Student: The target is a bacterial spore germination immunoglobulin-like domain-containing protein: MKLTVLSLGFVLLSGWLTNPHIASSSIPVEPSPAQQSVLVDGLPVPIPEYSNELFQNVTVQKIGEDKYAVQGKARVFEGVIDYVVEDGHNELAKGTAKADKAAPGWGEFHFLLQVKKAEPNSTLILVLFEESGKDDGQRLAELPIALPER

The starting design is a 91-residue minibinder: SFEDGLTPREKELYKKYKKLAKKFEYVQKNDQSLEELEKFKKEIDKLEDEINEEMEAQIVPSKFLLQMLISVVKIGEYLKEEIEKKEEEQQ

Folding the sequences together gives this model.
Amino acid sequence: MKLTVLSLGFVLLSGWLTNPHIASSSIPVEPSPAQQSVLVDGLPVPIPEYSNELFQNVTVQKIGEDKYAVQGKARVFEGVIDYVVEDGHNELAKGTAKADKAAPGWGEFHFLLQVKKAEPNSTLILVLFEESGKDDGQRLAELPIALPER
Amino acid sequence: SFEDGLTPREKELYKKYKKLAKKFEYVQKNDQSLEELEKFKKEIDKLEDEINEEMEAQIVPSKFLLQMLISVVKIGEYLKEEIEKKEEEQQ
Repeated sequence: MKLTVLSLGFVLLSGWLTNPHIASSSIPVEPSPAQQSVLVDGLPVPIPEYSNELFQNVTVQKIGEDKYAVQGKARVFEGVIDYVVEDGHNELAKGTAKADKAAPGWGEFHFLLQVKKAEPNSTLILVLFEESGKDDGQRLAELPIALPER
Repeated sequence: SFEDGLTPREKELYKKYKKLAKKFEYVQKNDQSLEELEKFKKEIDKLEDEINEEMEAQIVPSKFLLQMLISVVKIGEYLKEEIEKKEEEQQ
């Protein structure tokens, strides 16, 4: 009963219930923004950001048991971001996401990743990349990200 | 305002979200029965499904949809924990 409620509502409660300037009182105004930290042993720790030559400010936030919010900026052909999720033995997920601008621009992307571990003790790695159209689908600028455990 | 860029479907989802977020504020301040929590959890789960469906339908899913989804999923997790507590109290 102690700090678990605080971690669940850290963003929600501080934004909605404790905001003294909401004129309509009790009526929420905006959805929760992207979280900038998580609690580890009751202490706030910044959410890591990842980058390489084609991806910037990439964050992965665990939001539920098998659900992750993935966001960032990408400079990729047609705005298409390719990804896989691996655990060292299996490819557990594969797909694409779309940024709101194509190369040479930097586009923002926002997507939900849903994936379950094949084995409870495994570490899941999300790999973002651009699939090359002229190198037989070679993966360009691979950005590996360990999925957060909490 | 982020509302200026919302599609009609996003505005509809936001309207549903605002109602449930207001109800969530009440639930956090007032004791609820197990039945009331379970009913609310079902409403939250339904909204989560609708948001997921819209994100899968959009070619470029918006930041707004993801922010709403994050909030809704976290409300659901809170309610799951509260339901488990109530179930233990009824042993």

How does it sit?

Tutor: Mainly with helix 3 across the target's strands. Binder K63, L66, L69, I70 and V73 cover target I63, A69, Q71, H110 and L112. Binder F2, Y14, Y17, F64, Q67, M68 and S71 meet the target loop from V29 to P33. Binder E48 forms a salt bridge with target K67, and binder V60 rests on target K98 and D100. Every structure and outcome here reflects a model's prediction of the interface rather than an experiment.

Student: What does V73T do in the first round?

Tutor: The calculation is essentially indifferent, so the baseline stays. Threonine resembles valine in shape and still meets target I63 from helix 3. The binder shifts, and its S71 loses a hydrogen bond to the backbone of target S32.

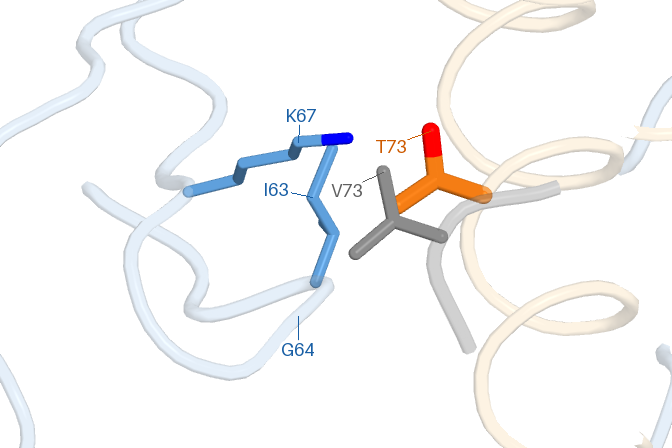
V73T is shown near target I63, G64 and K67, with the old side chain gray, the new one orange and target residues blue. In every panel, a dashed line is a polar contact in that particular model; the text goes by what most predictions agree on, which may be fewer bonds.

Student: And K74N+I75V?

Tutor: That is expected to hurt badly, and is dropped. In helix 3, binder K74 hydrogen-bonds to target Q35, while I75 has no regular partner. The variant cannot be placed reliably, so neither change can be singled out.

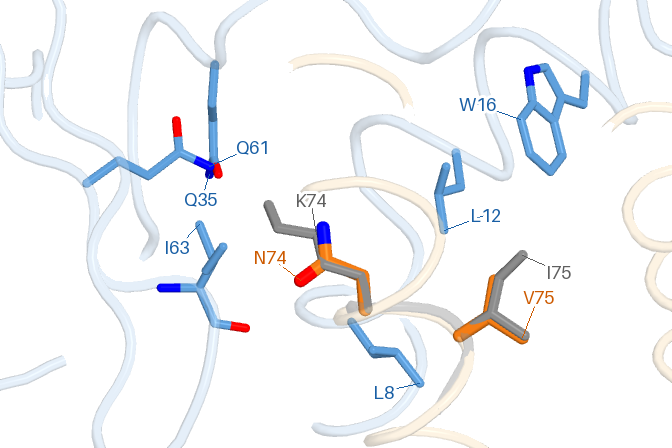
K74N+I75V is overlaid on the earlier pose, near target Q35, Q61 and I63.

Student: What about S71V+V73T?

Tutor: The modelled interface improves, making this the baseline. Binder T73 stays against target I63, while V71 gives up serine's bond to target S32 without finding a stable replacement. The binder moves, and its Y17 and M68 leave target P31. Since V73T alone is neutral, S71V seems to matter, alone or in combination, though the contacts don't explain why.

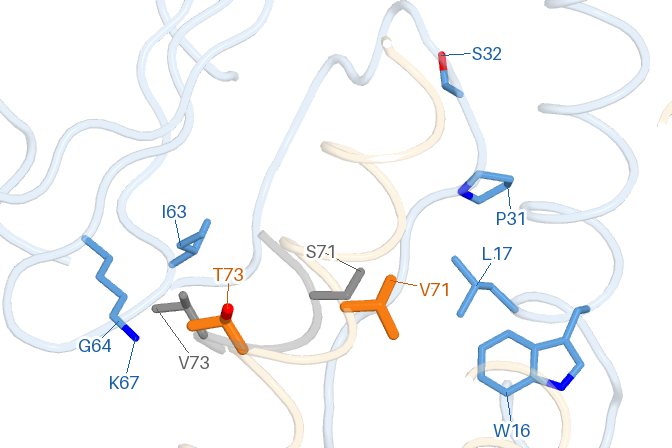
S71V+V73T appears with target P31, S32 and I63.

Student: How does Y14E+L69Y fare?

Tutor: It is far inferior by the score, and the baseline stands. Binder Y14 in helix 1 only grazes target L12 and L13 by now, while L69 in helix 3 lies against target L112. No dependable arrangement emerges afterward. Tyrosine may be too bulky at 69, but the new charge at 14 could also matter.

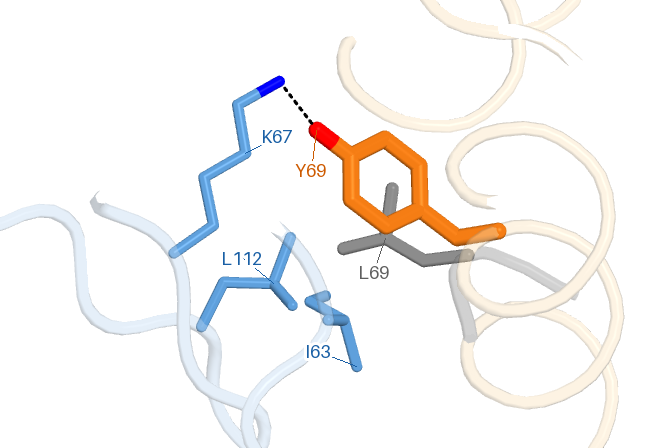
L69Y is shown beside target I63, K67 and L112.

Student: What happens with K22I+V60D+S62H?

Tutor: The calculation strongly disfavors it, so it is set aside. Binder K22 in helix 1 brushes target W16, and loop residue S62 brushes target H110, whereas V60 nestles against target K98, A99 and D100. The variant's placement is uncertain. Plausibly, aspartate sacrifices nonpolar contact and repels target D100.

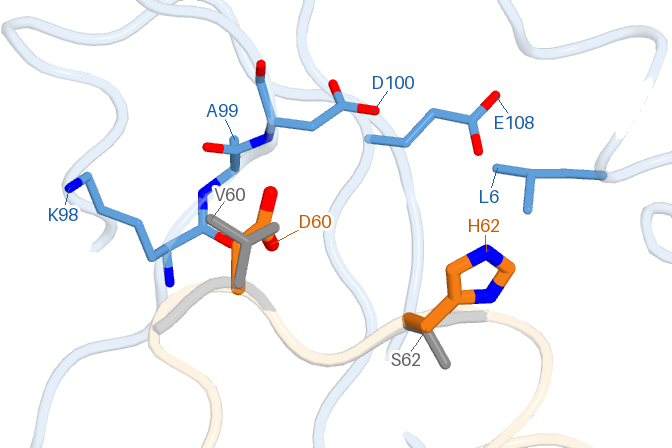
V60D+S62H is superimposed on the earlier pose, near target K98, A99 and D100.

Student: And F2S+Y17V+L69D?

Tutor: The modelled interface deteriorates sharply, and nothing is kept. Near the binder's N terminus, F2 skims target F10 and Y17 leans on target L13. With both rings gone and a charge replacing the leucine against target L112, no convincing complex forms. Both rounds altering binder L69 go poorly, suggesting that leucine matters, although neither isolates it.

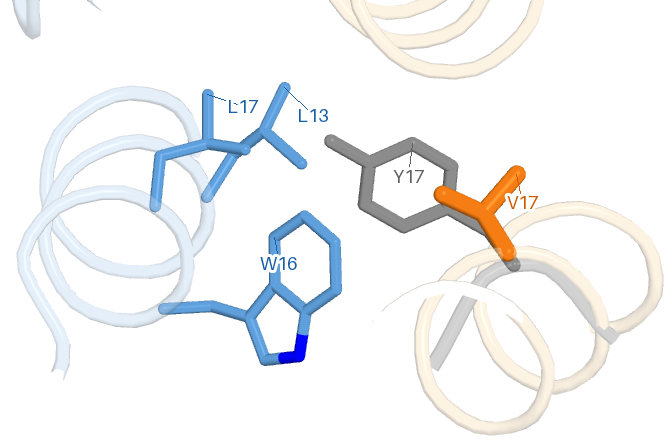
Y17V is laid onto the earlier pose beside target L13, W16 and L17.

Student: What does I59E do?

Tutor: It is predicted to stabilize the complex and joins the baseline. Isoleucine in this binder loop hardly reaches target K98, whereas glutamate forms a salt bridge with it. That charge pairing probably explains the gain, even though the binder shifts and its F24 leaves target I27.

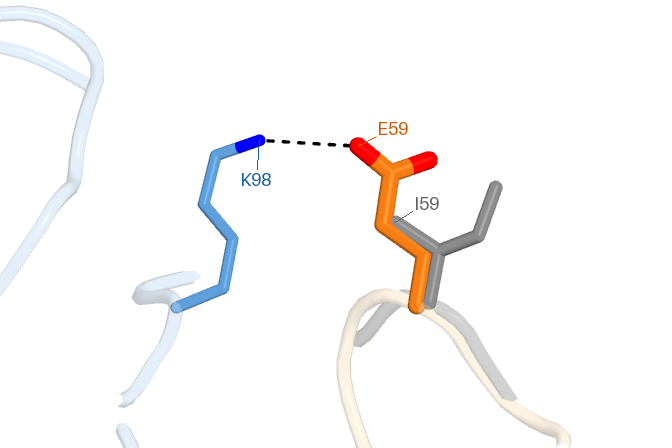
I59E is shown at target K98, with the old binder laid onto the new pose.

Student: How about E59Q+K80R?

Tutor: This pair is predicted to destabilize the complex greatly, so the baseline holds. Neutral glutamine only grazes target K98. In helix 3, binder K80 has a salt bridge to target E65 that arginine does not keep in the shifted pose. Losing these charge pairs is the likely cause, in unknown proportions.

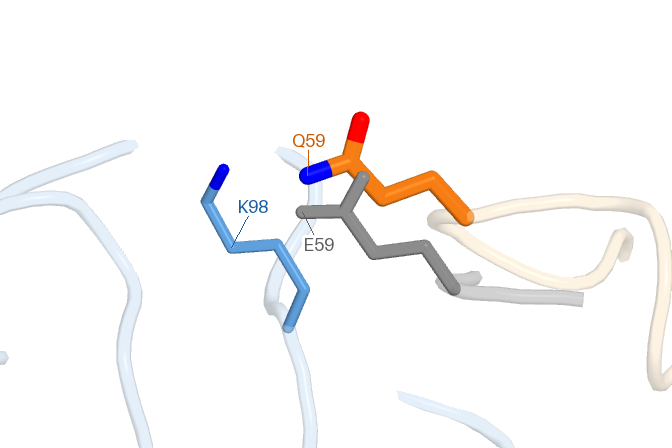
E59Q appears beside target K98.

Student: And V71E+T73M?

Tutor: By the score it is much inferior, and it is discarded. In the baseline, these helix 3 positions touch target L13 and I63 respectively, but the variant has no trustworthy placement. A charge beside leucine, or a longer side chain where valine and threonine both fit, could be responsible.

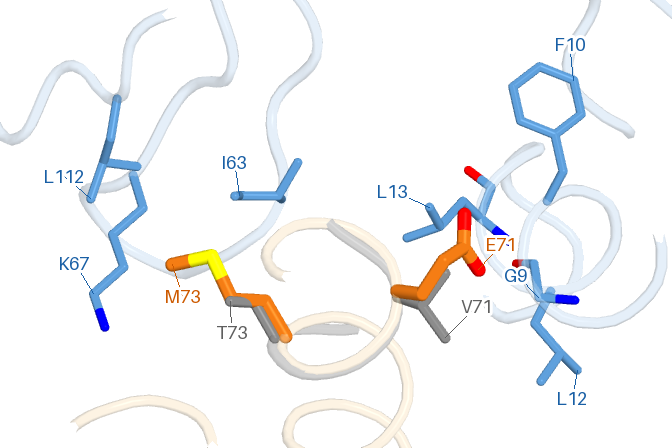
V71E+T73M is overlaid on the earlier pose, near target L13, I63 and L112.

Student: What comes of E25G+N52S+K74Q?

Tutor: It is expected to hurt and is not carried forward. As the pose shifts, binder position 74 trades target I63 for L8. Position 25 gains a faint touch on target W16, and 52 remains marginal at target L112. Leaving I63 may be costly, and glycine may loosen helix 1.

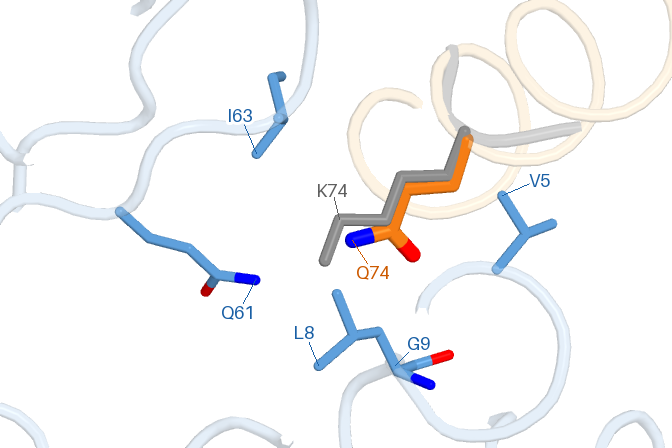
K74Q is shown near target L8 and I63, with the old binder placed on the new pose.

Student: What about N52I+P61V+Q67E?

Tutor: The calculation favors it, and it becomes the baseline. Binder I52 in helix 2 and V61 in the loop turn glancing contacts into packing on target L112 and H110. In helix 3, Q67 has no steady partner by this stage, but E67 lies along target S32 and P33 and hydrogen-bonds to the backbone of A34. The binder also resettles, bringing its E59 against target K98 and its L69 against target I63. Closer packing plausibly helps, but the credit belongs to the set.

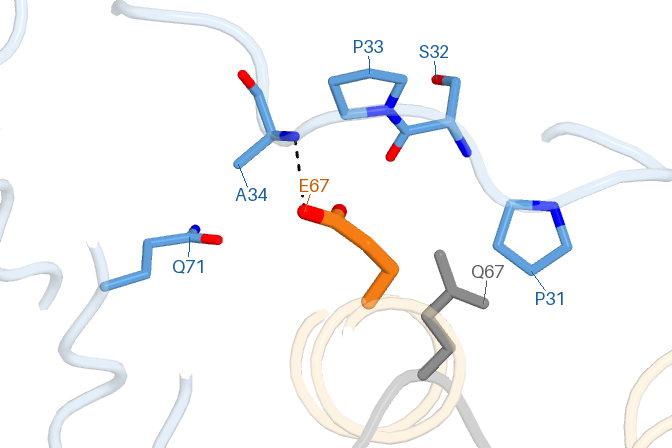
Q67E is shown with target S32, P33 and A34.

Student: And I52E+E67Q?

Tutor: The prediction is about level, so the baseline is unchanged. Binder Q67 loses the loop contacts and only skims target Q71 as the pose moves. Binder E52 still lies on target L112 and adds a salt bridge to target K67. These effects may cancel, or neither position may be very demanding.

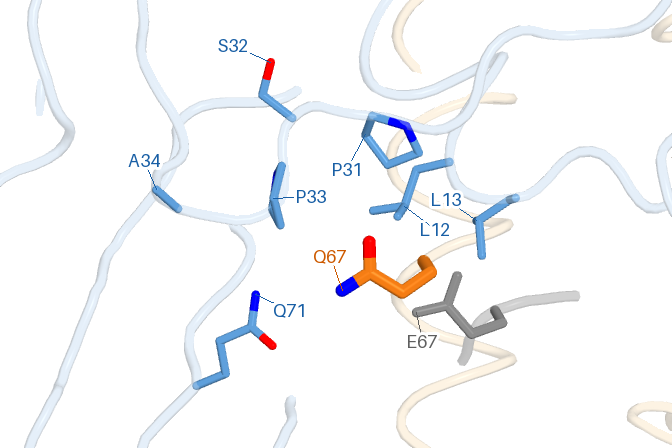
E67Q appears near target S32, P33, A34 and Q71.

Student: How does A21K+M55F+F64M do?

Tutor: It is heavily disfavored by the calculation and left out. Binder position 21 has no steady contact either way. In helix 2, F55 presses on target F111 and L112, where methionine just brushes L112, and binder V61 gains a backbone hydrogen bond to target H110. However, in the shifted pose, binder position 64 loses target P31 and L69 loses target I63. The new ring may displace helix 3, so added contacts need not mean a better fit.

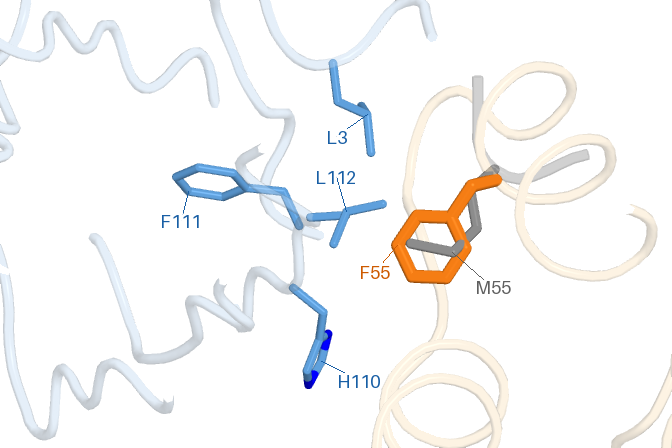
M55F is shown beside target H110, F111 and L112.

Student: What does F64K+I75M do?

Tutor: It makes little difference to the score, and the baseline remains. The pose shifts, binder K64 lacks phenylalanine's contact with target P31, and position 75 still has no regular partner. This suggests that losing F64 does not by itself explain the previous round.

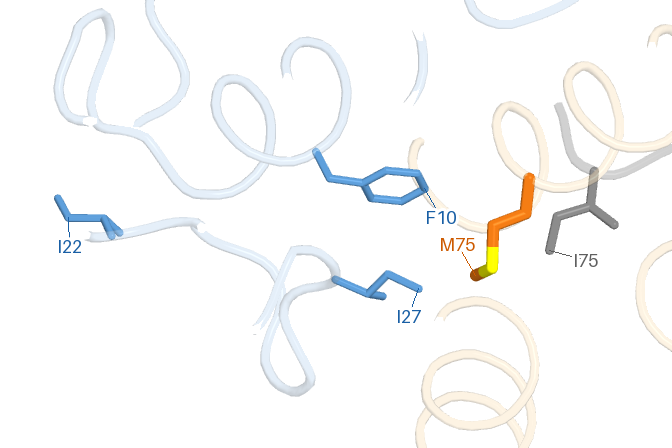
I75M appears with target F10, I22 and I27.

Student: And Y14L+K63N+I70Y?

Tutor: The modelled interface deteriorates severely, so these are rejected. In the baseline, binder Y14 meets target E30 and P31, K63 meets target P33 and H110, and I70 sits on target I63 and A69. The variant finds no reliable position. Tyrosine may crowd the strands, while the shorter residues may lose their reach.

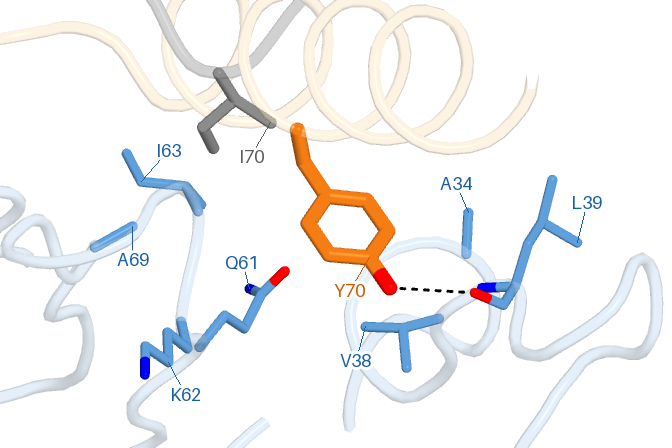
I70Y is shown near target Q61, I63 and A69.

Student: Which design is best overall?

Tutor: The one carrying N52I+I59E+P61V+Q67E+S71V+V73T. It is far superior to the start by the score, and its interface is confidently predicted. Its sequence is: SFEDGLTPREKELYKKYKKLAKKFEYVQKNDQSLEELEKFKKEIDKLEDEIIEEMEAQEVVSKFLLEMLIVVTKIGEYLKEEIEKKEEEQQ

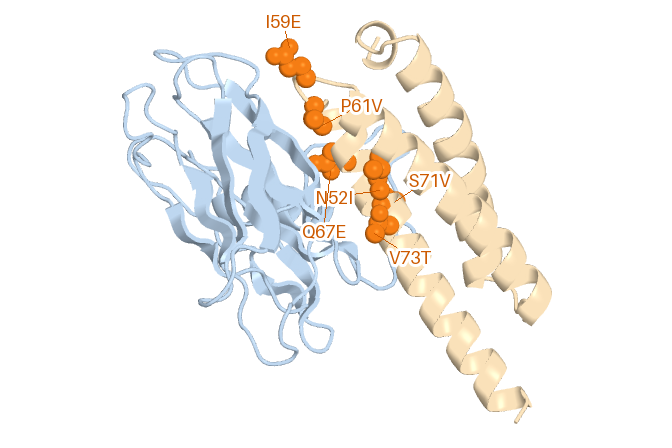
The final complex has the target in pale blue, the binder in pale orange and the side chains that differ from the start as orange spheres.

Student: So what does this target want from a binder?

Tutor: The predictions favor aliphatic side chains against its strands: binder I52, L66, L69 and I70 over target I63, A69, H110 and L112, with compact valine or threonine at 73. In the binder loop, valines at 60 and 61 cover target K98 to D100 and H110.

Around that patch, they favor acids facing lysines. Binder E59 with target K98 has the clearest support, and binder E48 pairs with target K67. Binder F2, Y14, K63 and E67 line the target loop from E30 to A34, and binder K74 adds contact with target I63. Binder positions 64 and 67 appear to allow some variation.

The predictions argue against removing salt bridges, putting acids at binder 60, 69 or 71, and adding bulk at 55, 69, 70 or 73. Those warnings all come from combined changes, so each remains an inference.